Side-chain replacements in a minibinder against a Chloroflexota MerR-type domain

The binder covered a surface of short helices and loops, rich in arginine and including a tryptophan, on an HTH merR-type domain-containing protein from Chloroflexota. It was a helical minibinder of 71 residues and lay mainly along its own first helix. All structures and outcomes here were computed, and none was checked by experiment.

Target sequence: MPIRINGSIYYRTAEAARIAGVSRSTLLRWVEKGIIEDTPRRDRRGWRLFTEEAVKEIKREASTVEESEQCGRVSGRQ

Starting binder: SMSVKEKILMIIDYLDYNGHPKAADIVERILKEAERKGILTERFFRRLVSSVKRYAKKNGLDIEVLEELEQ

Predicted complex (target, then binder):
């Protein structure tokens, strides 16, 4: 489901979120808040195209958020 | 050509782009359920896209993407 443009691989928002293990709403919120850089590339319809590097950044941010949530829930969670 | 799953992922992105994230959430849950049940067929897709087209028309959205996916 990756999209190839000039030999580079891109993902649209729904697929990028799925690969990174986050919800679409979370990903879009992170982009809106500047936590994840809004991608410089959009397709002809104006839809965001995420690079493989961007997906890795989203994965890293997801792991950071999970670590914070676990620390905040350690007392109540096994 | 695009698979049924790829087409439905585009419908989800279409709804997000047009400012309808709750509708996109619904379609995403429908996709996940259809994948799990093994019913992600062309017939399933055609029923889904028809429903999304009705929603889009009610909300004044451009349906060109949806019509392209039906081909």
């Amino acid at each position: 489901m990756p999209i190839r443009i000039n030999g580079s691989i891109y993902y649209r928002t729904a697929e990028a979120a799925r690969i990174a293990g986050v919800s679409r709403s979370t990903l879009l919120r992170w982009v809106e808040k500047g936590i994840i850089e809004d991608t410089p590339r959009r397709d002809r319809r104006g839809w965001r195209l995420f690079t493989e590097e961007a997906v890795k950044e989203i994965k890293r941010e997801a792991s950071t958020v999970e670590e914070s949530e676990q620390c905040g829930r350690v007392s109540g969670r096994q | 050509s695009m698979s049924v799953k790829e087409k439905i992922l585009m419908i989800i992105d279409y709804l997000d782009y047009n400012g309808h994230p709750k509708a996109a959430d619904i379609v995403e849950r429908i996709l996940k359920e259809a994948e799990r049940k093994g019913i992600l067929t062309e017939r399933f897709f055609r029923r889904l896209v028809s429903s999304v087209k009705r929603y889009a028309k009610k909300n004044g959205l451009d349906i060109e993407v949806l019509e392209e996916l039906e081909q």

Each mutant was made from the running best and compared with it. Replacements always refer to the binder.

Grafting Glu6Asp and Glu67Asp onto the starting design greatly improved its predicted grip. In the first helix, Glu6 had only rested against target Met1, whereas the shorter Asp6 also hydrogen-bonded to its backbone, despite sitting near the like-charged target Glu15. Position 67, in the fourth helix, had no lasting contact either way, though binder Glu68 gained a salt bridge to target Arg44. The pair became the running best.

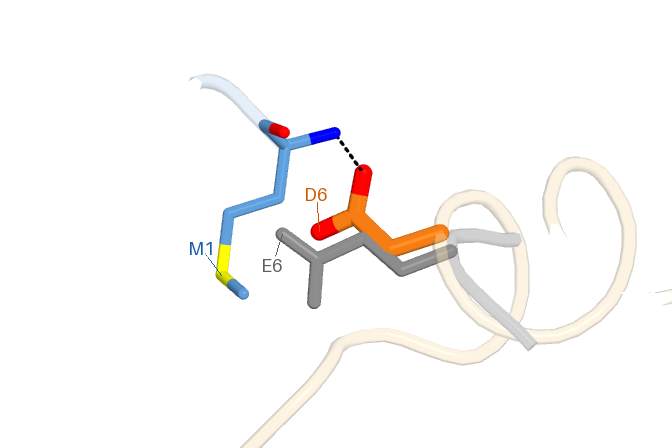
Glu6Asp beside target Met1, with the old side chain gray, the new one orange and target residues blue. Each close-up shows one of several predicted models, with close polar atoms joined by dashes; the text counts only contacts that most of the models share.

For Asp6Glu, the computed verdict was strongly detrimental. Glutamate still touched target Met1 but lost the backbone hydrogen bond. Since Asp67 remained, this mutant isolated position 6, where one extra methylene apparently put the carboxylate out of register. Asp6 stayed.

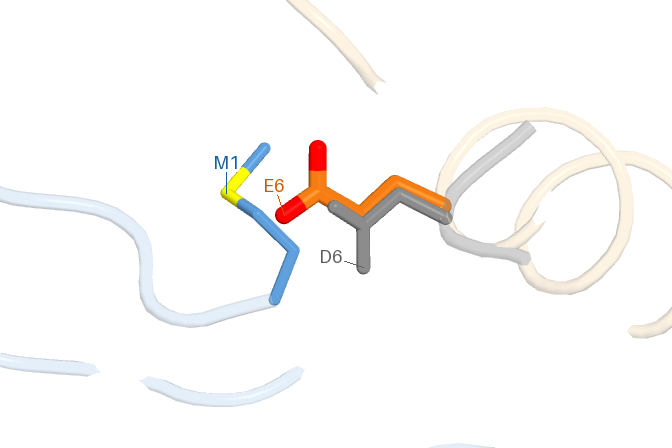
Asp6Glu next to target Met1.

Tyr17Asp with Val65Leu gave what was predicted to be a much worse binder. Tyr17, in the first helix, had hydrogen-bonded to the backbone of target Arg45 and covered Gly46 and Trp47, while Val65, in the fourth, had met target Arg45 and Trp47. Neither new residue held a contact, the binder shifted, and Asp6 lost target Met1. Either replacement could have dislodged it from this loop.

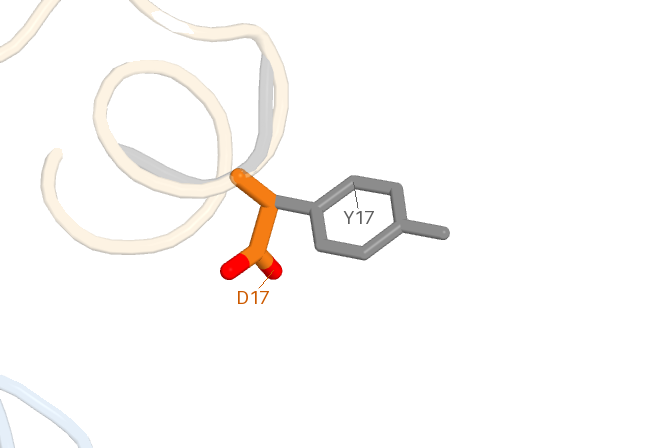
Tyr17Asp, with the old binder laid onto the new pose and no target residue close enough to draw.

For predicted binding, Asp6Met was very harmful. The mutant could not be placed reliably on the target, so its contacts were unknown. Methionine lacks the carboxylate that presumably held the target's Met1 backbone and, like glutamate, is longer than aspartate.

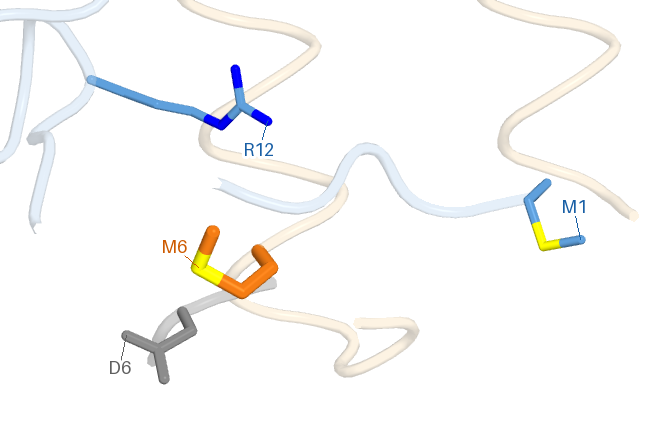
Asp6Met with target Met1 and Arg12.

With Ile12Val and Glu35Asp, modelled binding came out far weaker than for the running best. Val12, in the first helix, still met target Ala14 and Arg24, but Asp35, in the second, lost the salt bridge Glu35 had made to target Arg18. Binder Leu9 also came away from target Ala14 and Glu15. Both side chains were shortened, so lost reach was a plausible cause at either position.

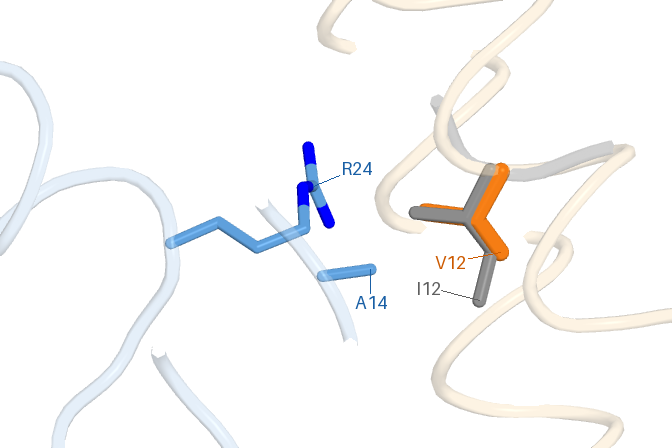
Ile12Val beside target Ala14 and Arg24.

Introducing Asp13Ile and Pro21Tyr sharply loosened the predicted grip. Asp13, in the first helix, had hydrogen-bonded to the backbone of target Ala14 and nestled against that residue and Trp47. Pro21, in the second helix, had only grazed target Arg24. No dependable complex emerged. Isoleucine cannot offer a side-chain hydrogen bond, but the bulky tyrosine may also have interfered.

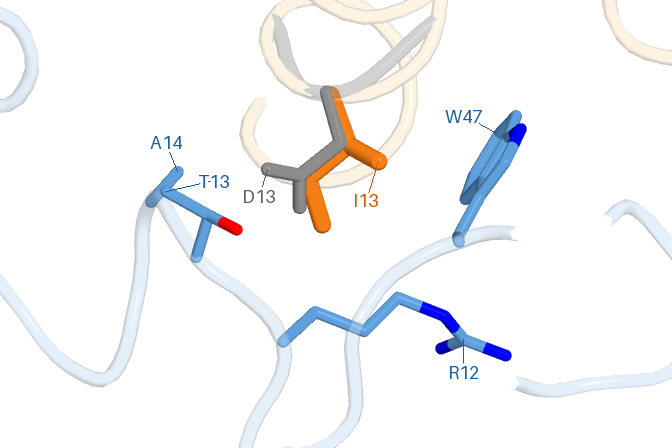
Asp13Ile laid onto the earlier design's pose, with target Arg12, Thr13, Ala14 and Trp47.

The computed verdict on Pro21Gly with Ile63Thr was beneficial. Gly21 made a backbone hydrogen bond to target Arg24, and binder Asp16 settled against target Arg24 and Leu28, although binder Glu28 lost some packing with that arginine. Loop position 63 stayed off the target. Removing the proline ring may have let the backbone approach the arginine, though the two replacements were not separated. Both entered the running best.

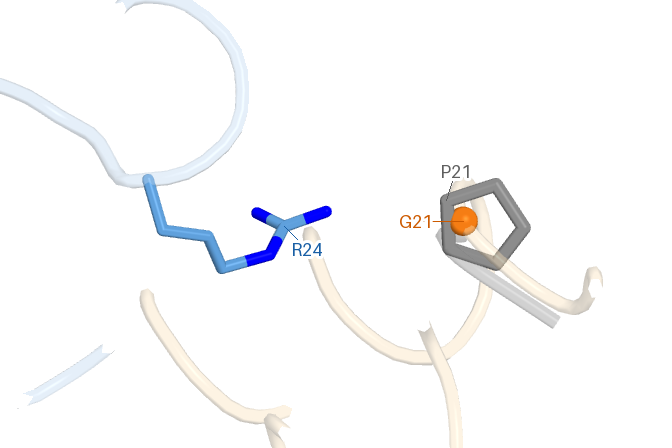
Pro21Gly next to target Arg24.

Asp25Trp with Glu35Leu probably made a much worse binder, going by the prediction. These second-helix acids had formed salt bridges to target Arg24 and Arg18 respectively. With both turned hydrophobic, the binder's position became uncertain, which suggested that matching the target's positive charge mattered.

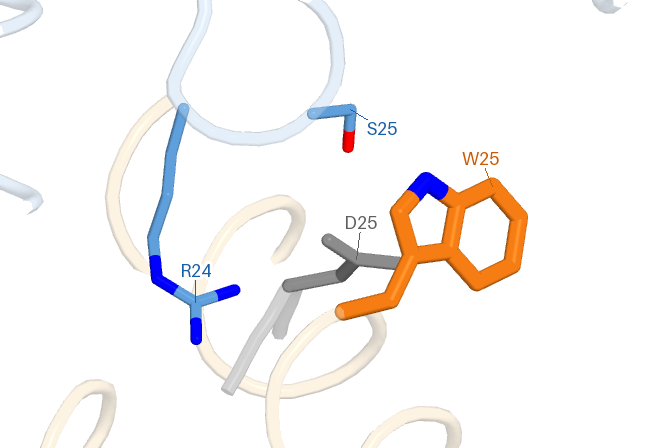
Asp25Trp with target Arg24 and Ser25.

For binding to the target, Asp13Lys was predicted to be highly detrimental, and it yielded no trustworthy arrangement of the two chains. A long, positive side chain was probably a poor substitute for a compact acceptor at the target's Ala14 backbone. Near the start of a helix, exposed amide groups generally favor negative partners.

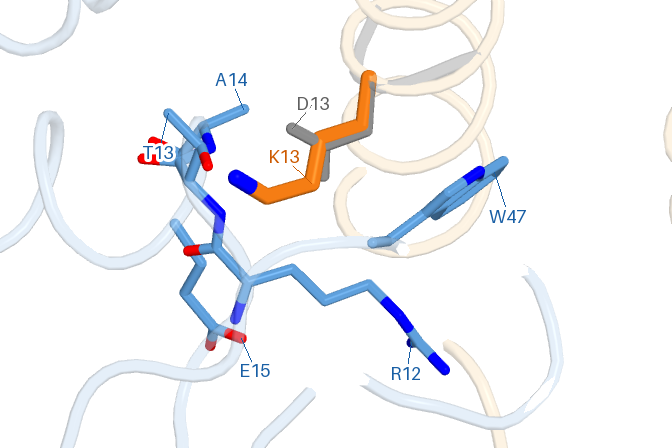
Asp13Lys laid onto the earlier design's pose, with target Arg12, Thr13, Ala14, Glu15 and Trp47.

With Tyr14Trp and Asp67Glu, computed binding fell far below that of the running best. Trp14, in the first helix, touched target Trp47 as tyrosine had, and position 67 still made no contact. The losses lay elsewhere: Gly21 gave up its hydrogen bond to target Arg24, and Asp16 its packing with target Arg24 and Leu28. The larger ring may have nudged the helix.

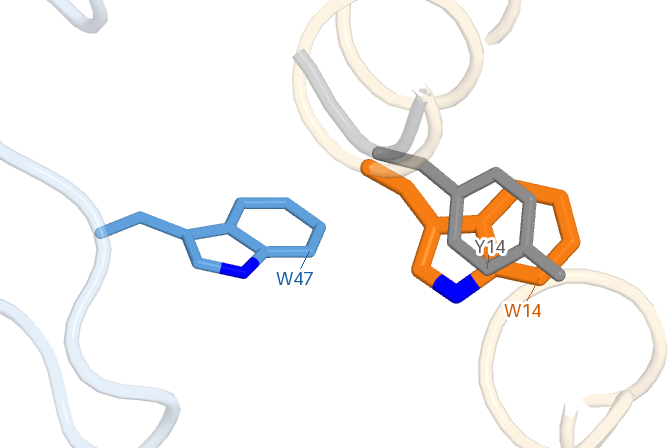
Tyr14Trp against target Trp47.

Grafting Lys5Leu onto the running best improved its predicted hold. Lys5, early in the first helix, had put a positive charge close to target Arg18. Leucine lay against that arginine instead, so the gain likely came from trading repulsion for nonpolar contact. Leu5 was carried forward.

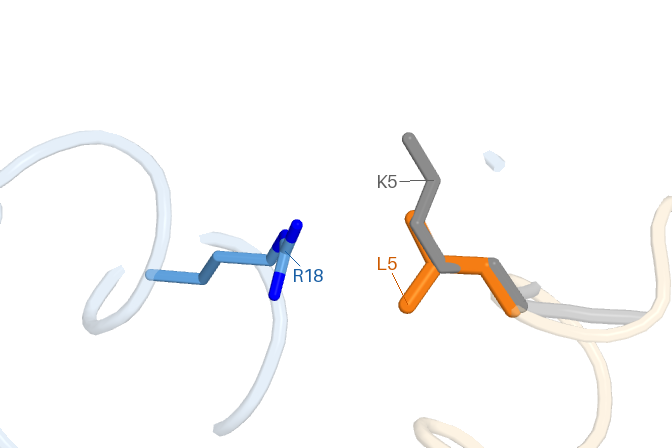
Lys5Leu beside target Arg18.

Tyr17Arg with Leu31Met was judged detrimental in the modelling. Arg17 still reached target Trp47 but lost the contact with Gly46 and the hydrogen bond to the Arg45 backbone. Position 31, in the second helix, only brushed target Arg18 before and after, and binder Glu28 lost its salt bridge to target Arg24. The loop seemed to suit tyrosine's ring and hydroxyl, though Met31 could have contributed.

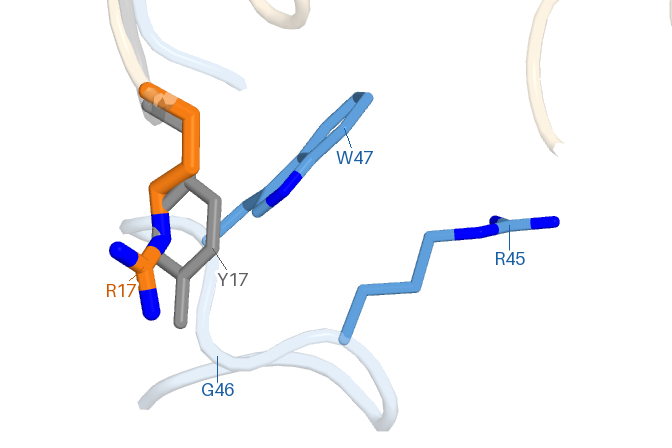
Tyr17Arg with target Arg45, Gly46 and Trp47.

Val65Ala was predicted to be a neutral change. Alanine kept both of valine's partners, target Arg45 and Trp47, so a small nonpolar group appeared sufficient here. The running best retained valine.

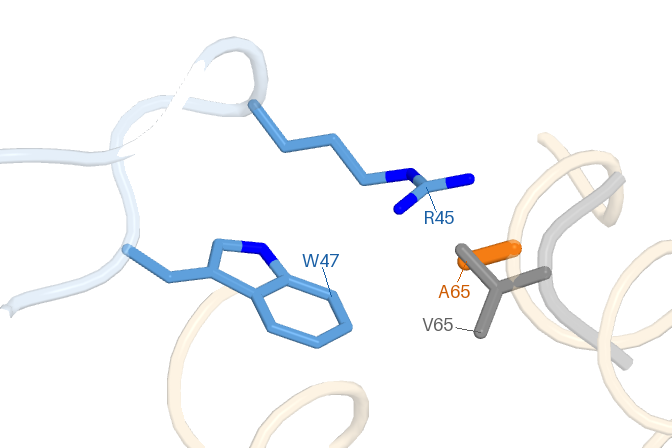
Val65Ala beside target Arg45 and Trp47.

For modelled binding, Asp13Tyr was severely detrimental. Tyrosine kept a hydrogen bond to the target's Ala14 backbone and added contacts with target Arg12 and Thr13. However, binder Met2 and Leu5 lost target Met1 and Arg18 respectively, and Asp6 lost its hydrogen bond. The ring probably pried the start of the helix away, so extra local contact came at a cost.

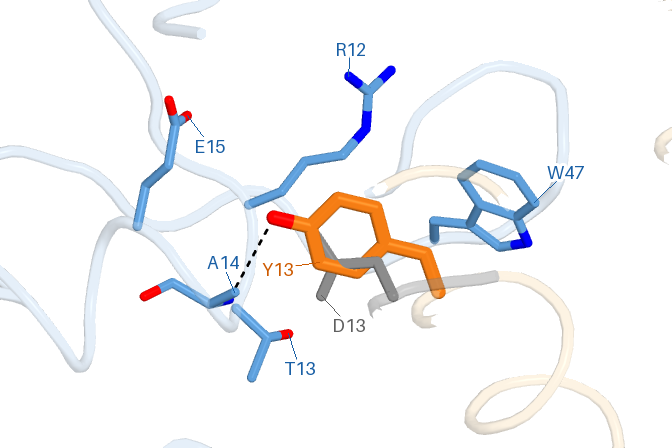
Asp13Tyr among target Arg12, Thr13, Ala14, Glu15 and Trp47.

With Asp13Pro and Asp16Glu, predicted binding came out far weaker, and no credible docking was found. Proline removed the carboxylate facing target Ala14 and would tend to kink the first helix. Glutamate kept the charge of Asp16, which had formed a salt bridge to target Arg24 and touched Leu28, but its extra length could not be judged separately.

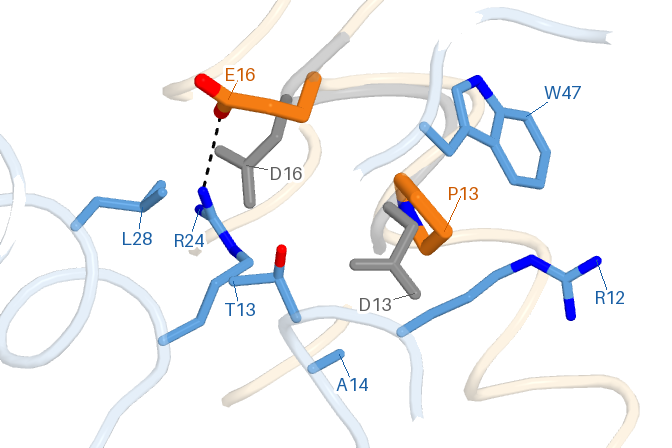
Asp13Pro and Asp16Glu with target Arg12, Thr13, Ala14, Arg24, Leu28 and Trp47.

Adding Val49Ile and Thr63Ile left the predicted grip essentially unchanged. Neither third-helix position 49 nor loop position 63 engaged the target, before or after. Restoring Ile63 without evident cost hinted that Gly21 had driven the earlier gain. The running best stood.

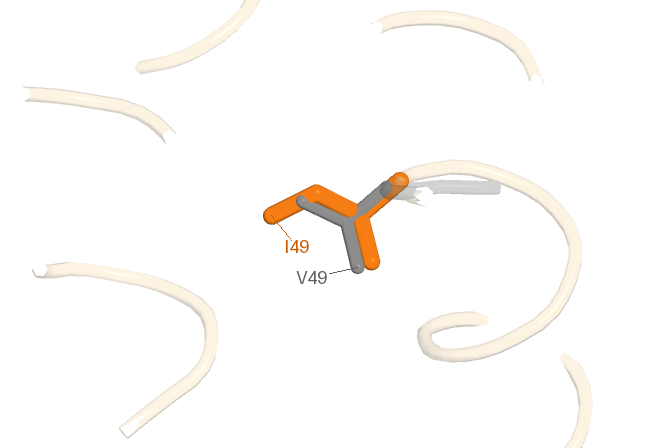
Val49Ile, with no target residue near enough to draw.

On Leu9Ile with Tyr14Leu, the computed verdict was heavily detrimental. Leu9, in the first helix, had spanned target Ala14, Glu15 and Arg18, and isoleucine missed the arginine. Leu14 still touched target Trp47, but without an aromatic ring. Altered shape at either site could have been responsible.

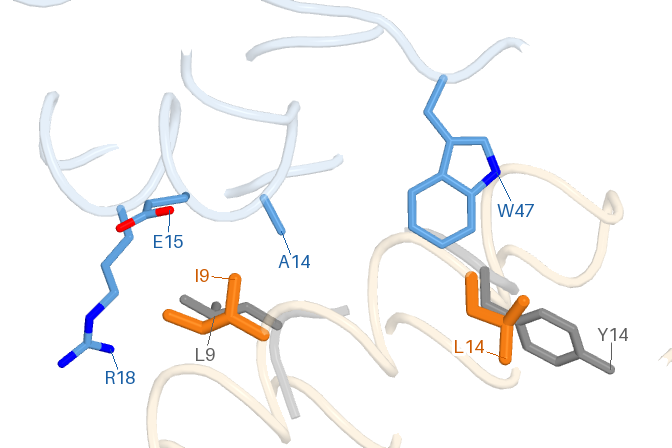
Leu9Ile and Tyr14Leu with target Ala14, Glu15, Arg18 and Trp47.

Leu9Phe with Asp25Asn was expected to be a worse binder. Phenylalanine kept leucine's partners, while Asn25 reduced the salt bridge with target Arg24 to a hydrogen bond. Binder Leu5 lost target Arg18, and Asp16 and Gly21 lost their packing and hydrogen bond, respectively, with target Arg24. Added bulk, lost charge or both may have loosened the fit.

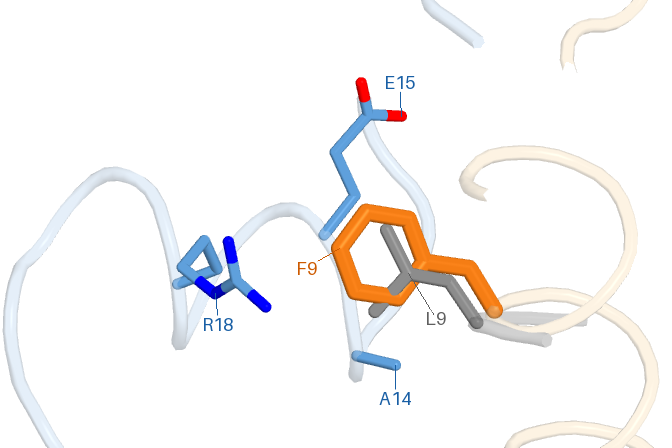
Leu9Phe beside target Ala14, Glu15 and Arg18.

The best design overall carried Lys5Leu, Glu6Asp, Pro21Gly, Ile63Thr and Glu67Asp. It had a confidently modelled interface and was predicted to bind far better than the start.

Final binder: SMSVLDKILMIIDYLDYNGHGKAADIVERILKEAERKGILTERFFRRLVSSVKRYAKKNGLDTEVLDELEQ

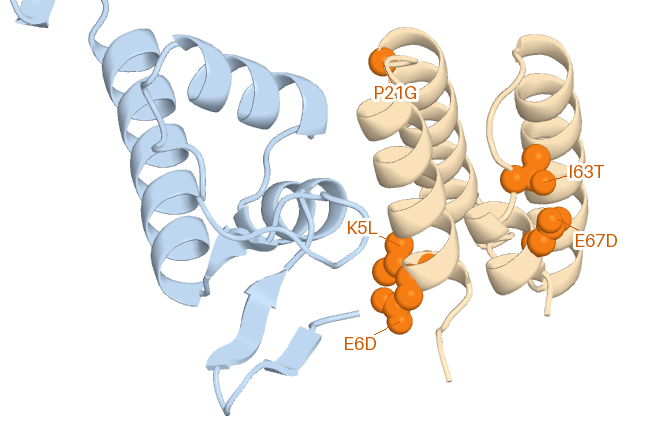
The whole final complex, with the target pale blue, the binder pale orange and side chains that differ from the start as orange spheres.

The predictions favored short acids where the binder met target backbone: Asp6 at target Met1, and Asp13 at target Ala14. Every replacement of either aspartate fared badly, alone or in a pair. They also favored acids facing the target's arginines, with binder Asp16, Asp25 and Glu28 around target Arg24, Glu35 reaching target Arg18, and Glu68 meeting target Arg44 and Arg45. Gly21 seemed to help by offering its backbone to target Arg24.

Between these polar contacts, the favored side chains were nonpolar or aromatic. Binder Leu5 lay against target Arg18, Leu9 and Ile12 met target Ala14, and Met10, Tyr14 and Tyr17 gathered around target Trp47. Position 65 accepted valine or alanine, while positions 49 and 63 looked tolerant. The things to avoid were positive charge near target Arg18, longer or bulkier residues at binder positions 6 and 13 and, on evidence from paired replacements only, removing the salt-bridging acids or reshaping Leu9, Ile12, Tyr14 and Tyr17.